# An antibody Fv against topoisomerase 6 subunit A

The target was the Topo IIA-type catalytic domain of type 2 DNA topoisomerase 6 subunit A from *Methanosarcina mazei*.

Target sequence: KGDALAREKLLEIAEKIYNQFEEEVVPSVSLPSRTKANLEYSDESDVWVYGDRESERSAKTVKGAFQLLKTTYATDFLINEHLARNRGSTLRELYYISEGWDYAKFKEQGESDRLIEDLEILTSLQREYFHMRPEEDGA

Starting Fv, numbered sequentially along each chain: VH: QVQLVQSGAEVKKPGASVKVSCKASGYTFTDHNVHWVRQAPGQGLEWMGRINPKSGYTKYAPRLQDRVTMTRDTSTSTVYMELSSLRSEDTAVYYCARNRYFSIDYWGQGTTVTVSS VL: DVVMTQSPLSLPVTLGQPASISCKSSQSLDPPFGGPAVNWFQQRPGQSPRRLIYWRPFRESGVPDRFSGSGSGTDFTLKISRVEAEDVGVYYCMQGFHGPPTFGQGTRLEIK

The two are predicted to dock like this:
């Protein structure tokens, strides 16, 4: 049930990127800017959330194109290896798994962290829905 | 809950045009492309084209692109498929179908179009 | 355009026995997202098609677990582990990712 929701959200991301490409629009996704100036306090949930400011991740630049490619490979991995096979990984494991992604491999641990944060934002699901496991030695 | 309700059966003469409607409900109309697929009697499924209801963007099967037009009306959550210069081989059941996950998750009930002299 | 070729085109099966339908594509369908975008539909007599399998391993909600999809590259298979009377109909494979969507010719499943 949670796996079906995660699968749905990941496939929606992939299809949105594909449709923009097919319509000859430069593919992009919008994310809330992750800055202190964009933090808003939610009275309902009693936590800080990102507000309406957004940044666009676009294939118009070389850097943006690589970021979208990494998102594509990670989405594919989560669907095929985690959801389809009922498996999970830590962020550290995901980083090392990315070494097989050619141009999309992560250059540092922080990239895997940020990518999973991006997917949480894009899907409105916590990473556990994608079967990301907590780190045992430093949570 | 998700429904695609199509307009009724049509009988047409060769050379005429037909316009089939497909009204969507139970979901956000602009979030999903809509395909049109037809099935001649005793035959398989033939993709005709698709429309993005948000942008109005269309893509048509090459065999049909000179004769088919797909449109939508976002105020009524309705897509339309118009096929012109009808021939007897256009006799078929015409389906609208909601796109989801590079696939089709819901089909309309079908609209029979019969082209006869 | 990707050509999807199904075999067999006619499949008589004894009730309770397994059935297997092959779908071959004219080019590799290994996509970057969620495995091959190969889908399987069932059309019962007089009805609209309905989705059984999408993206090869994912079964649609409400579809019995006796239906399973597999394959990669150019070779894909729909299996029914034990055929029931309600499974009579025509089965279509479809690819939806590489260019215009294209369907196989259909496989008519009948109880003999």
């Amino acid at each position: 049930k949670g796996d079906a929701l995660a699968r749905e959200k990941l496939l929606e991301i992939a299809e949105k990127i594909y449709n923009q490409f097919e319509e000859e629009v430069v593919p992009s996704v919008s994310l809330p800017s992750r800055t202190k100036a964009n933090l808003e306090y939610s009275d309902e949930s009693d936590v800080w959330v990102y507000g309406d400011r957004e940044s666009e991740r676009s294939a118009k630049t070389v850097k943006g194109a690589f970021q979208l490619l990494k998102t594509t490979y990670a989405t594919d991995f989560l669907i095929n290896e985690h959801l389809a096979r009922n498996r999970g990984s830590t962020l550290r494991e995901l980083y090392y798994i990315s070494e097989g992604w050619d141009y999309a491999k992560f250059k540092e641990q922080g990239e895997s962290d940020r990518l999973i944060e991006d997917l949480e934002i894009l899907t409105s699901l916590q990473r556990e829905y994608f079967h990301m496991r907590p780190e045992e030695d430093g949570a | 809950q998700v429904q695609l309700v199509q307009s009724g059966a049509e009988v047409k003469k060769p050379g005429a045009s037909v316009k089939v409607s497909c009204k969507a409900s139970g979901y956000t109309f602009t979030d999903h492309n809509v395909h049109w697929v037809r099935q001649a009697p005793g035959q398989g499924l033939e993709w005709m084209g698709r429309i993005n209801p948000k942008s109005g963007y269309t893509k048509y099967a090459p065999r049909l692109q000179d004769r088919v037009t797909m449109t939508r009306d976002t105020s009524t959550s309705t897509v339309y498929m118009e096929l012109s210069s009808l021939r007897s081989e256009d006799t078929a059941v015409y389906y609208c179908a909601r796109n989801r996950y590079f696939s089709i998750d819901y089909w309309g009930q079908g609209t029979t179009v019969t082209v006869s002299s | 355009d990707v050509v999807m070729t199904q075999s067999p085109l006619s499949l008589p099966v004894t009730l309770g026995q397994p059935a297997s339908i092959s779908c071959k594509s004219s080019q590799s369908l290994d996509p970057p997202f969620g495995g091959p975008a190969v889908n399987w539909f069932q059309q019962r007599p007089g009805q609209s098609p309905r989705r059984l399998i999408y993206w090869r391993p994912f079964r649609e909600s409400g579809v019995p677990d006796r239906f399973s999809g597999s394959g990669s590259g150019t070779d894909f298979t729909l299996k029914i582990s034990r055929v029931e009377a309600e499974d009579v109909g025509v089965y279509y494979c479809m690819q939806g990712f590489h260019g215009p969507p294209t369907f196989g010719q259909g496989t008519r499943l009948e109880i003999k």

Every structure and binding outcome here came from prediction, not measurement.

## Variant 1: VH p.Ser55Thr and p.Tyr101Lys

With VH p.Ser55Thr and p.Tyr101Lys, the predicted hold on the target loosened relative to the starting template. VH Ser55 had hydrogen-bonded to target Glu23, while VH Tyr101 had rested against target Glu8 and Leu11. Lysine may have replaced that ring poorly, but the variant could not be placed reliably, and neither mutation was kept.

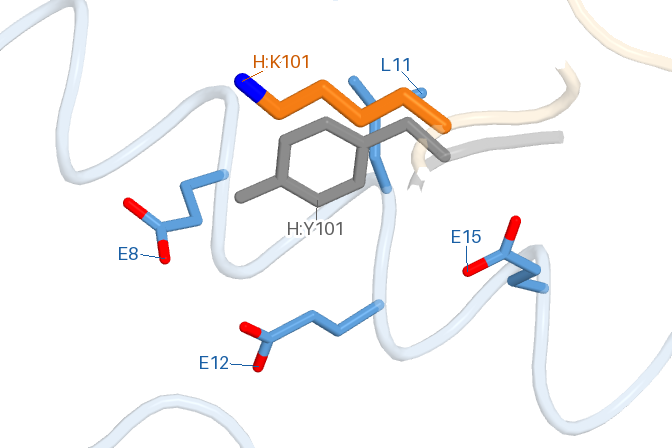
VH p.Tyr101Lys, with the old side chain gray, the new one orange and target Glu8, Leu11, Glu12 and Glu15 blue. Dashes in these pictures mark polar contacts in a single prediction; only those that persist from model to model count as bonds in the text.

## Variant 2: VH p.Asn99Tyr and p.Phe102Ile

For VH p.Asn99Tyr with p.Phe102Ile, the modelled interface bound worse than the template's. VH Asn99 had hydrogen-bonded to target Glu15, and VH Phe102 had covered target Ala14, Glu15 and Tyr18. Losing the broad phenyl ring was a plausible cause, although no trustworthy geometry emerged to confirm it.

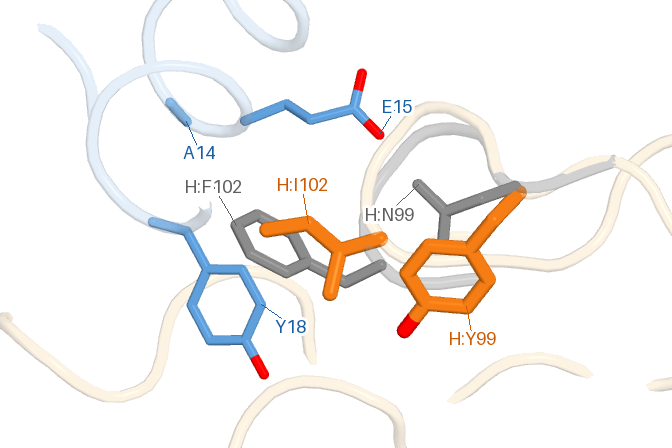
VH p.Phe102Ile and p.Asn99Tyr beside target Ala14, Glu15 and Tyr18.

## Variant 3: VH p.Arg100Asn and VL p.Tyr54Gln

Predicted binding under VH p.Arg100Asn and VL p.Tyr54Gln was impaired. In the template, VH Arg100 formed salt bridges with target Glu8 and Glu12, and VL Tyr54 hydrogen-bonded to target Arg7. The new contacts were uncertain, but removing a positive charge from this acidic patch probably contributed.

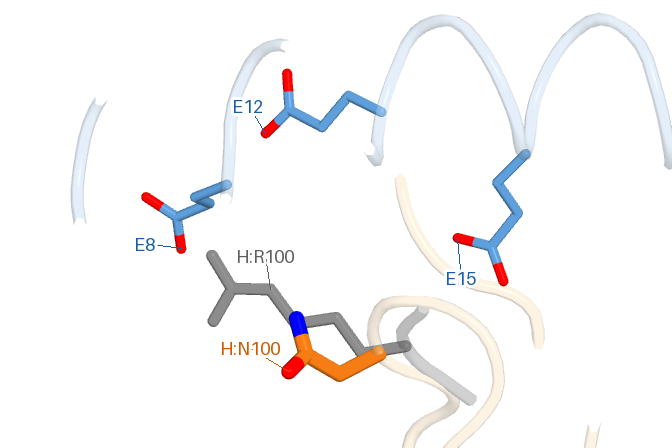
VH p.Arg100Asn beside target Glu8, Glu12 and Glu15.

## Variant 4: VH p.Asn52Lys, VH p.Tyr101Val and VL p.Gly35Val

The variant carrying VH p.Asn52Lys, VH p.Tyr101Val and VL p.Gly35Val was predicted to bind less strongly than the template. VH Asn52 had hydrogen-bonded to target Glu23, and VL Gly35 had grazed target Asp76 and Asn80. The VH Tyr101 ring was again removed, but without a dependable model no mutation could be singled out.

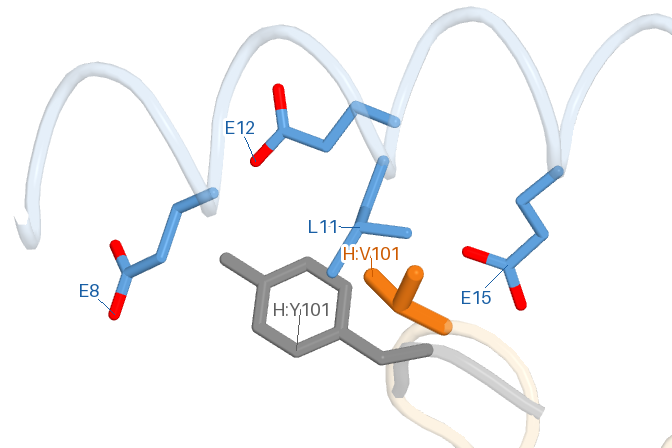
VH p.Tyr101Val beside target Glu8, Leu11, Glu12 and Glu15.

## Variant 5: VH p.Asn33Leu and VL p.Phe33Tyr

VH p.Asn33Leu and VL p.Phe33Tyr left the Fv about as good a predicted binder as the template, which was retained. VH Leu33, like the asparagine, only brushed target Asn19. VL Tyr33 gave up the phenylalanine's packing against target Ala14 and Thr72, perhaps because a hydroxyl suited that patch poorly. A new salt bridge from VH Lys59 to target Glu22 may have compensated.

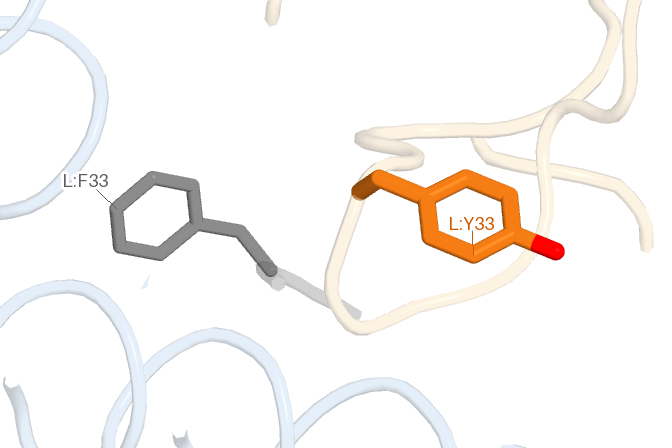
VL p.Phe33Tyr, with the old binder overlaid on the new pose and no target residue near enough to draw.

## Variant 6: VH p.Asn33His, VH p.Asn99Glu and VL p.Pro36Tyr

With VH p.Asn33His, VH p.Asn99Glu and VL p.Pro36Tyr, the computed hold loosened slightly. VH Glu99 put a negative charge beside target Glu15, where asparagine had offered a hydrogen bond. Repulsion may have outweighed the gains of VL Tyr36, which, unlike proline, lay against target Asn80 and hydrogen-bonded to target Glu81. VH His33 made only glancing contacts.

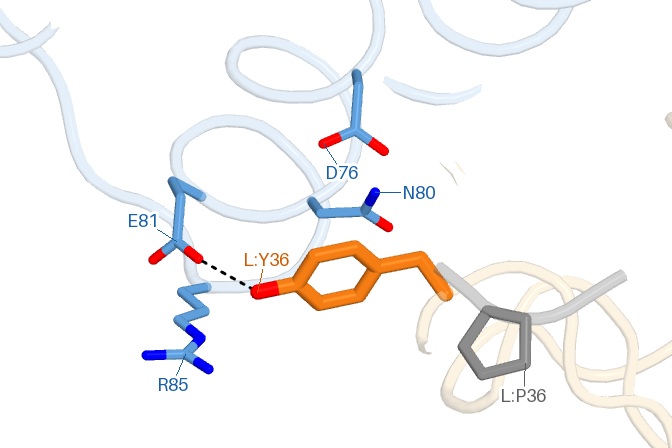
VL p.Pro36Tyr beside target Asp76, Asn80, Glu81 and Arg85.

## Variant 7: VH p.Tyr57Asp and VL p.Gly35Ser

For VH p.Tyr57Asp with VL p.Gly35Ser, the modelled interface bound much as before, and the template stood. VH Asp57 lost the tyrosine's hydrogen bond to the target Glu22 backbone and brought like charge near target Glu23. VL Ser35 added hydrogen bonds to target Asp76 and Asn80, so opposing effects may have cancelled.

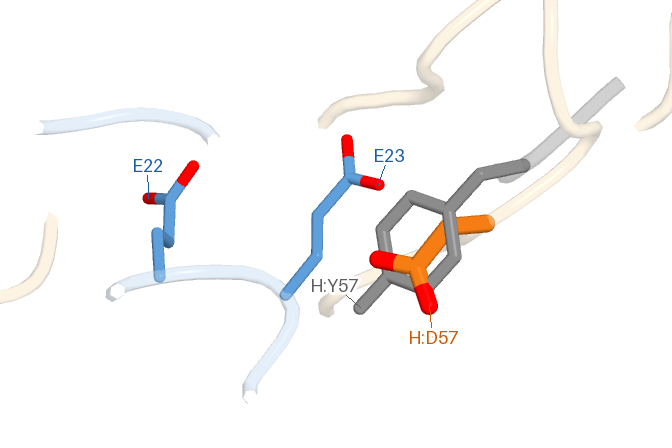
VH p.Tyr57Asp beside target Glu22 and Glu23.

## Variant 8: VH p.Asn99His and VL p.Phe33Tyr

Predicted binding under VH p.Asn99His and VL p.Phe33Tyr was roughly preserved. VH His99 kept the hydrogen bond to target Glu15 and added packing, although the VH Phe102 backbone lost its bond to that glutamate. VL Tyr33 again found no lasting contact. Neither mutation was carried forward.

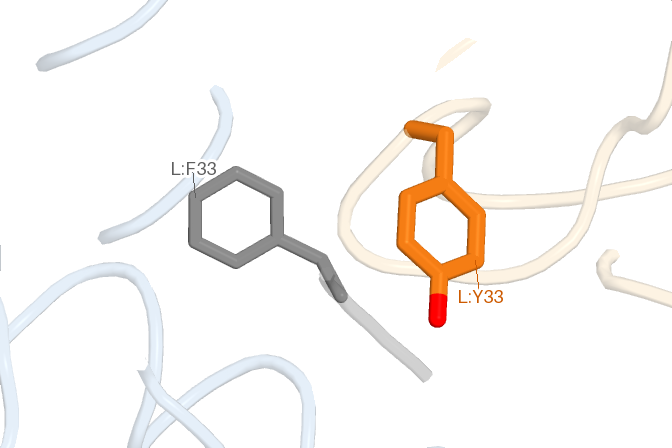
VL p.Phe33Tyr, with the old binder superposed on the new pose and the target too distant to draw.

## Variant 9: VH p.Tyr57Asn, VH p.Asn99Tyr and VL p.Gly34Leu

The variant with VH p.Tyr57Asn, VH p.Asn99Tyr and VL p.Gly34Leu was expected to bind about as strongly as the template, and was set aside. The VH mutations removed hydrogen bonds to target Glu22 and Glu15, while VL Leu34 traded a backbone bond to target Asp76 for packing against target Ala14 and Thr72. Tolerance of VH Tyr99 here suggested that losing VH Phe102 had been the greater problem in variant 2.

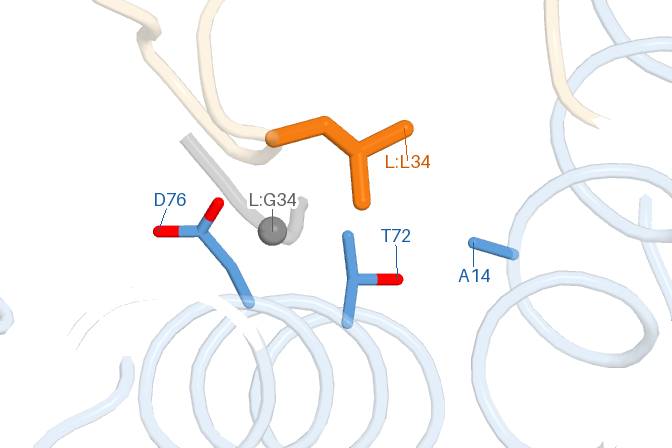
VL p.Gly34Leu beside target Ala14, Thr72 and Asp76, with the old binder overlaid on the new pose.

## Variant 10: VH p.Asn99His and VL p.Pro32Phe

VH p.Asn99His and VL p.Pro32Phe left predicted affinity about equal to the template's, and were not adopted. VL Pro32 had skimmed target Asp76, whereas phenylalanine settled against target Thr72 and Tyr73. VH His99 again bonded to target Glu15 while the VH Phe102 backbone let go, possibly offsetting the added packing.

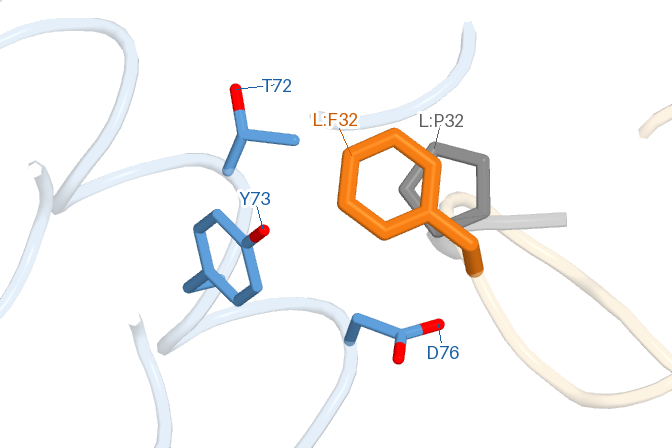
VL p.Pro32Phe beside target Thr72, Tyr73 and Asp76.

## Variant 11: VH p.Tyr101Phe and VL p.Pro36Arg

With VH p.Tyr101Phe and VL p.Pro36Arg, the predicted hold tightened, and this variant became the template. VH Phe101 retained the packing against target Glu8 and Leu11 and the backbone bond to target Glu15, suggesting that the hydroxyl was dispensable. VL Arg36 reached target Asn80 with packing and a hydrogen bond that proline had lacked. Its charge probably suited the acidic surroundings, though neither mutation was tested alone.

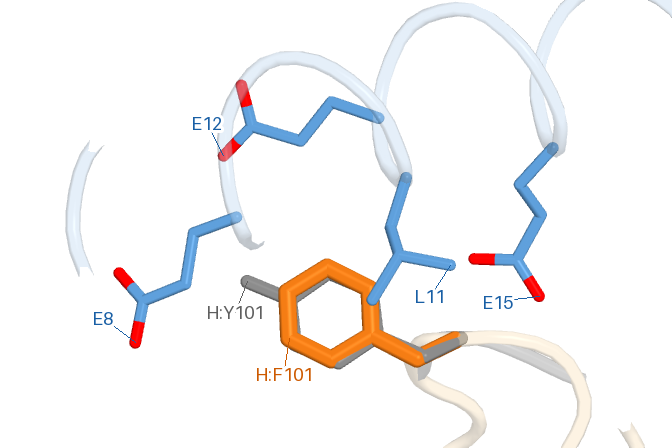
VH p.Tyr101Phe beside target Glu8, Leu11, Glu12 and Glu15, with the old binder overlaid on the new pose.

## Variant 12: VH p.Asn33His and p.Asn99Gln

For VH p.Asn33His with p.Asn99Gln, the modelled interface bound slightly better, and both mutations joined the template. VH His33 turned a marginal contact with target Asn19 into packing and hydrogen-bonded to target Glu23. VH Gln99, a longer neutral amide, kept the bond to target Glu15 and also lay against it. VL Arg36 lost touch with target Asn80, perhaps limiting the gain.

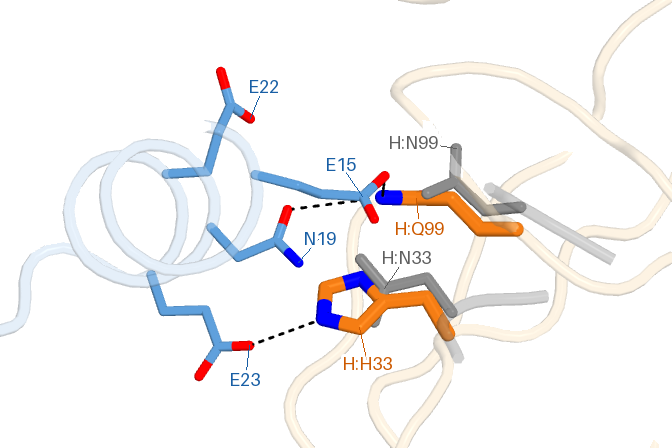
VH p.Asn99Gln and p.Asn33His beside target Glu15, Asn19, Glu22 and Glu23.

## Variant 13: VH p.His32Tyr, VL p.Pro31Gly and VL p.Pro57Val

Predicted binding under VH p.His32Tyr, VL p.Pro31Gly and VL p.Pro57Val was slightly improved, making this the template. Neither residue at VH position 32 engaged the target steadily, and VL Gly31 and Val57 touched target Asp76 and Ala84, respectively, less than the prolines had. VL Arg36 returned to target Asn80, but the contacts did not clearly explain the gain.

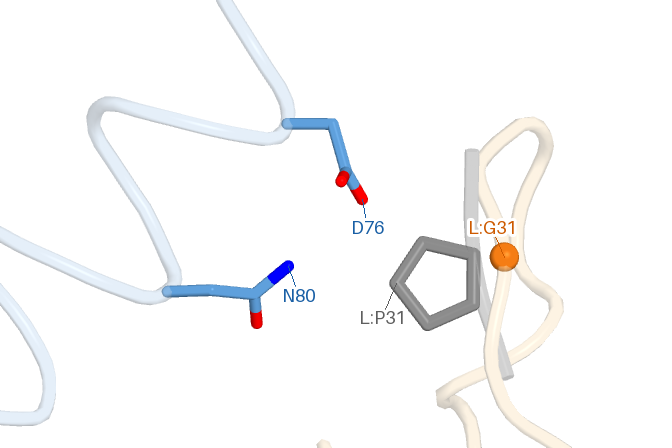
VL p.Pro31Gly beside target Asp76 and Asn80.

## Variant 14: VH p.Asn52His and p.Ser103His

The variant with VH p.Asn52His and p.Ser103His was predicted to bind less strongly than the template. VH His52 kept the hydrogen bond to target Glu23 but lost the packing, and VH His33 lost its own bond there, suggesting crowding. VH His103 gave up the serine's faint contact with target Glu15.

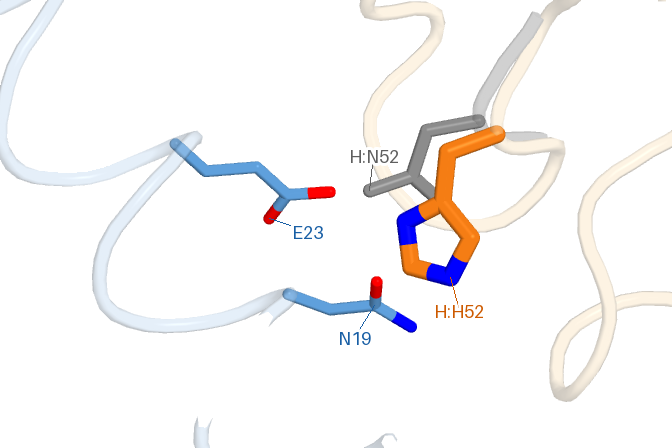
VH p.Asn52His beside target Asn19 and Glu23, with the old binder overlaid on the new pose.

## The resulting design

Variant 13, which also carried the mutations of variants 11 and 12, was the best overall. It was predicted to bind far better than the starting Fv, with moderate confidence in the modelled interface.

Final sequence: VH: QVQLVQSGAEVKKPGASVKVSCKASGYTFTDYHVHWVRQAPGQGLEWMGRINPKSGYTKYAPRLQDRVTMTRDTSTSTVYMELSSLRSEDTAVYYCARQRFFSIDYWGQGTTVTVSS VL: DVVMTQSPLSLPVTLGQPASISCKSSQSLDGPFGGRAVNWFQQRPGQSPRRLIYWRVFRESGVPDRFSGSGSGTDFTLKISRVEAEDVGVYYCMQGFHGPPTFGQGTRLEIK

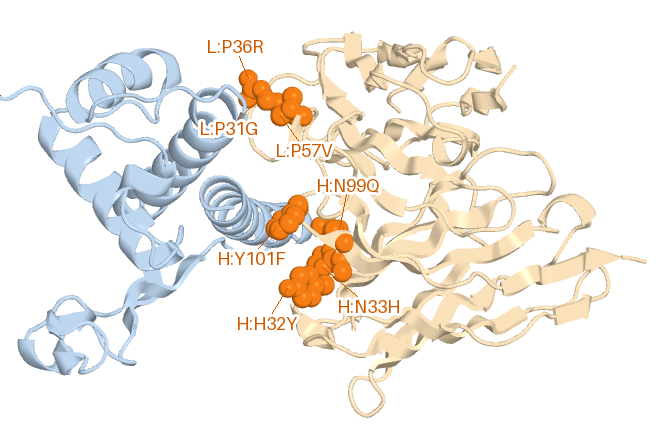
The final complex, with the target pale blue, the binder pale orange and side chains differing from the start as orange spheres.

## What this target wants from a binder

The predictions favored aromatic rings at VH 101 and 102, covering the target helix from Glu8 to Tyr18 while their backbones bonded to target Glu15. Around them, they favored positive charges and hydrogen-bond donors: VH Arg100 facing target Glu12, VH Arg50 and Lys59 facing target Glu22, VH Gln99 at target Glu15, and VH His33 and Asn52 at target Glu23.

In the favored light chain, VL Arg36 formed a salt bridge with target Asp76, and VL Tyr54 hydrogen-bonded to target Arg7. VL Phe33, Trp55, Phe58 and Phe97 supplied aromatic cover for target Leu11, Tyr18, Leu69 and Ile79.

The predictions argued against nonaromatic residues at VH 101 or 102, losing the charge at VH 100, an acid at VH 99 and larger side chains at VH 52. Each preference remained an inference, because every variant combined mutations.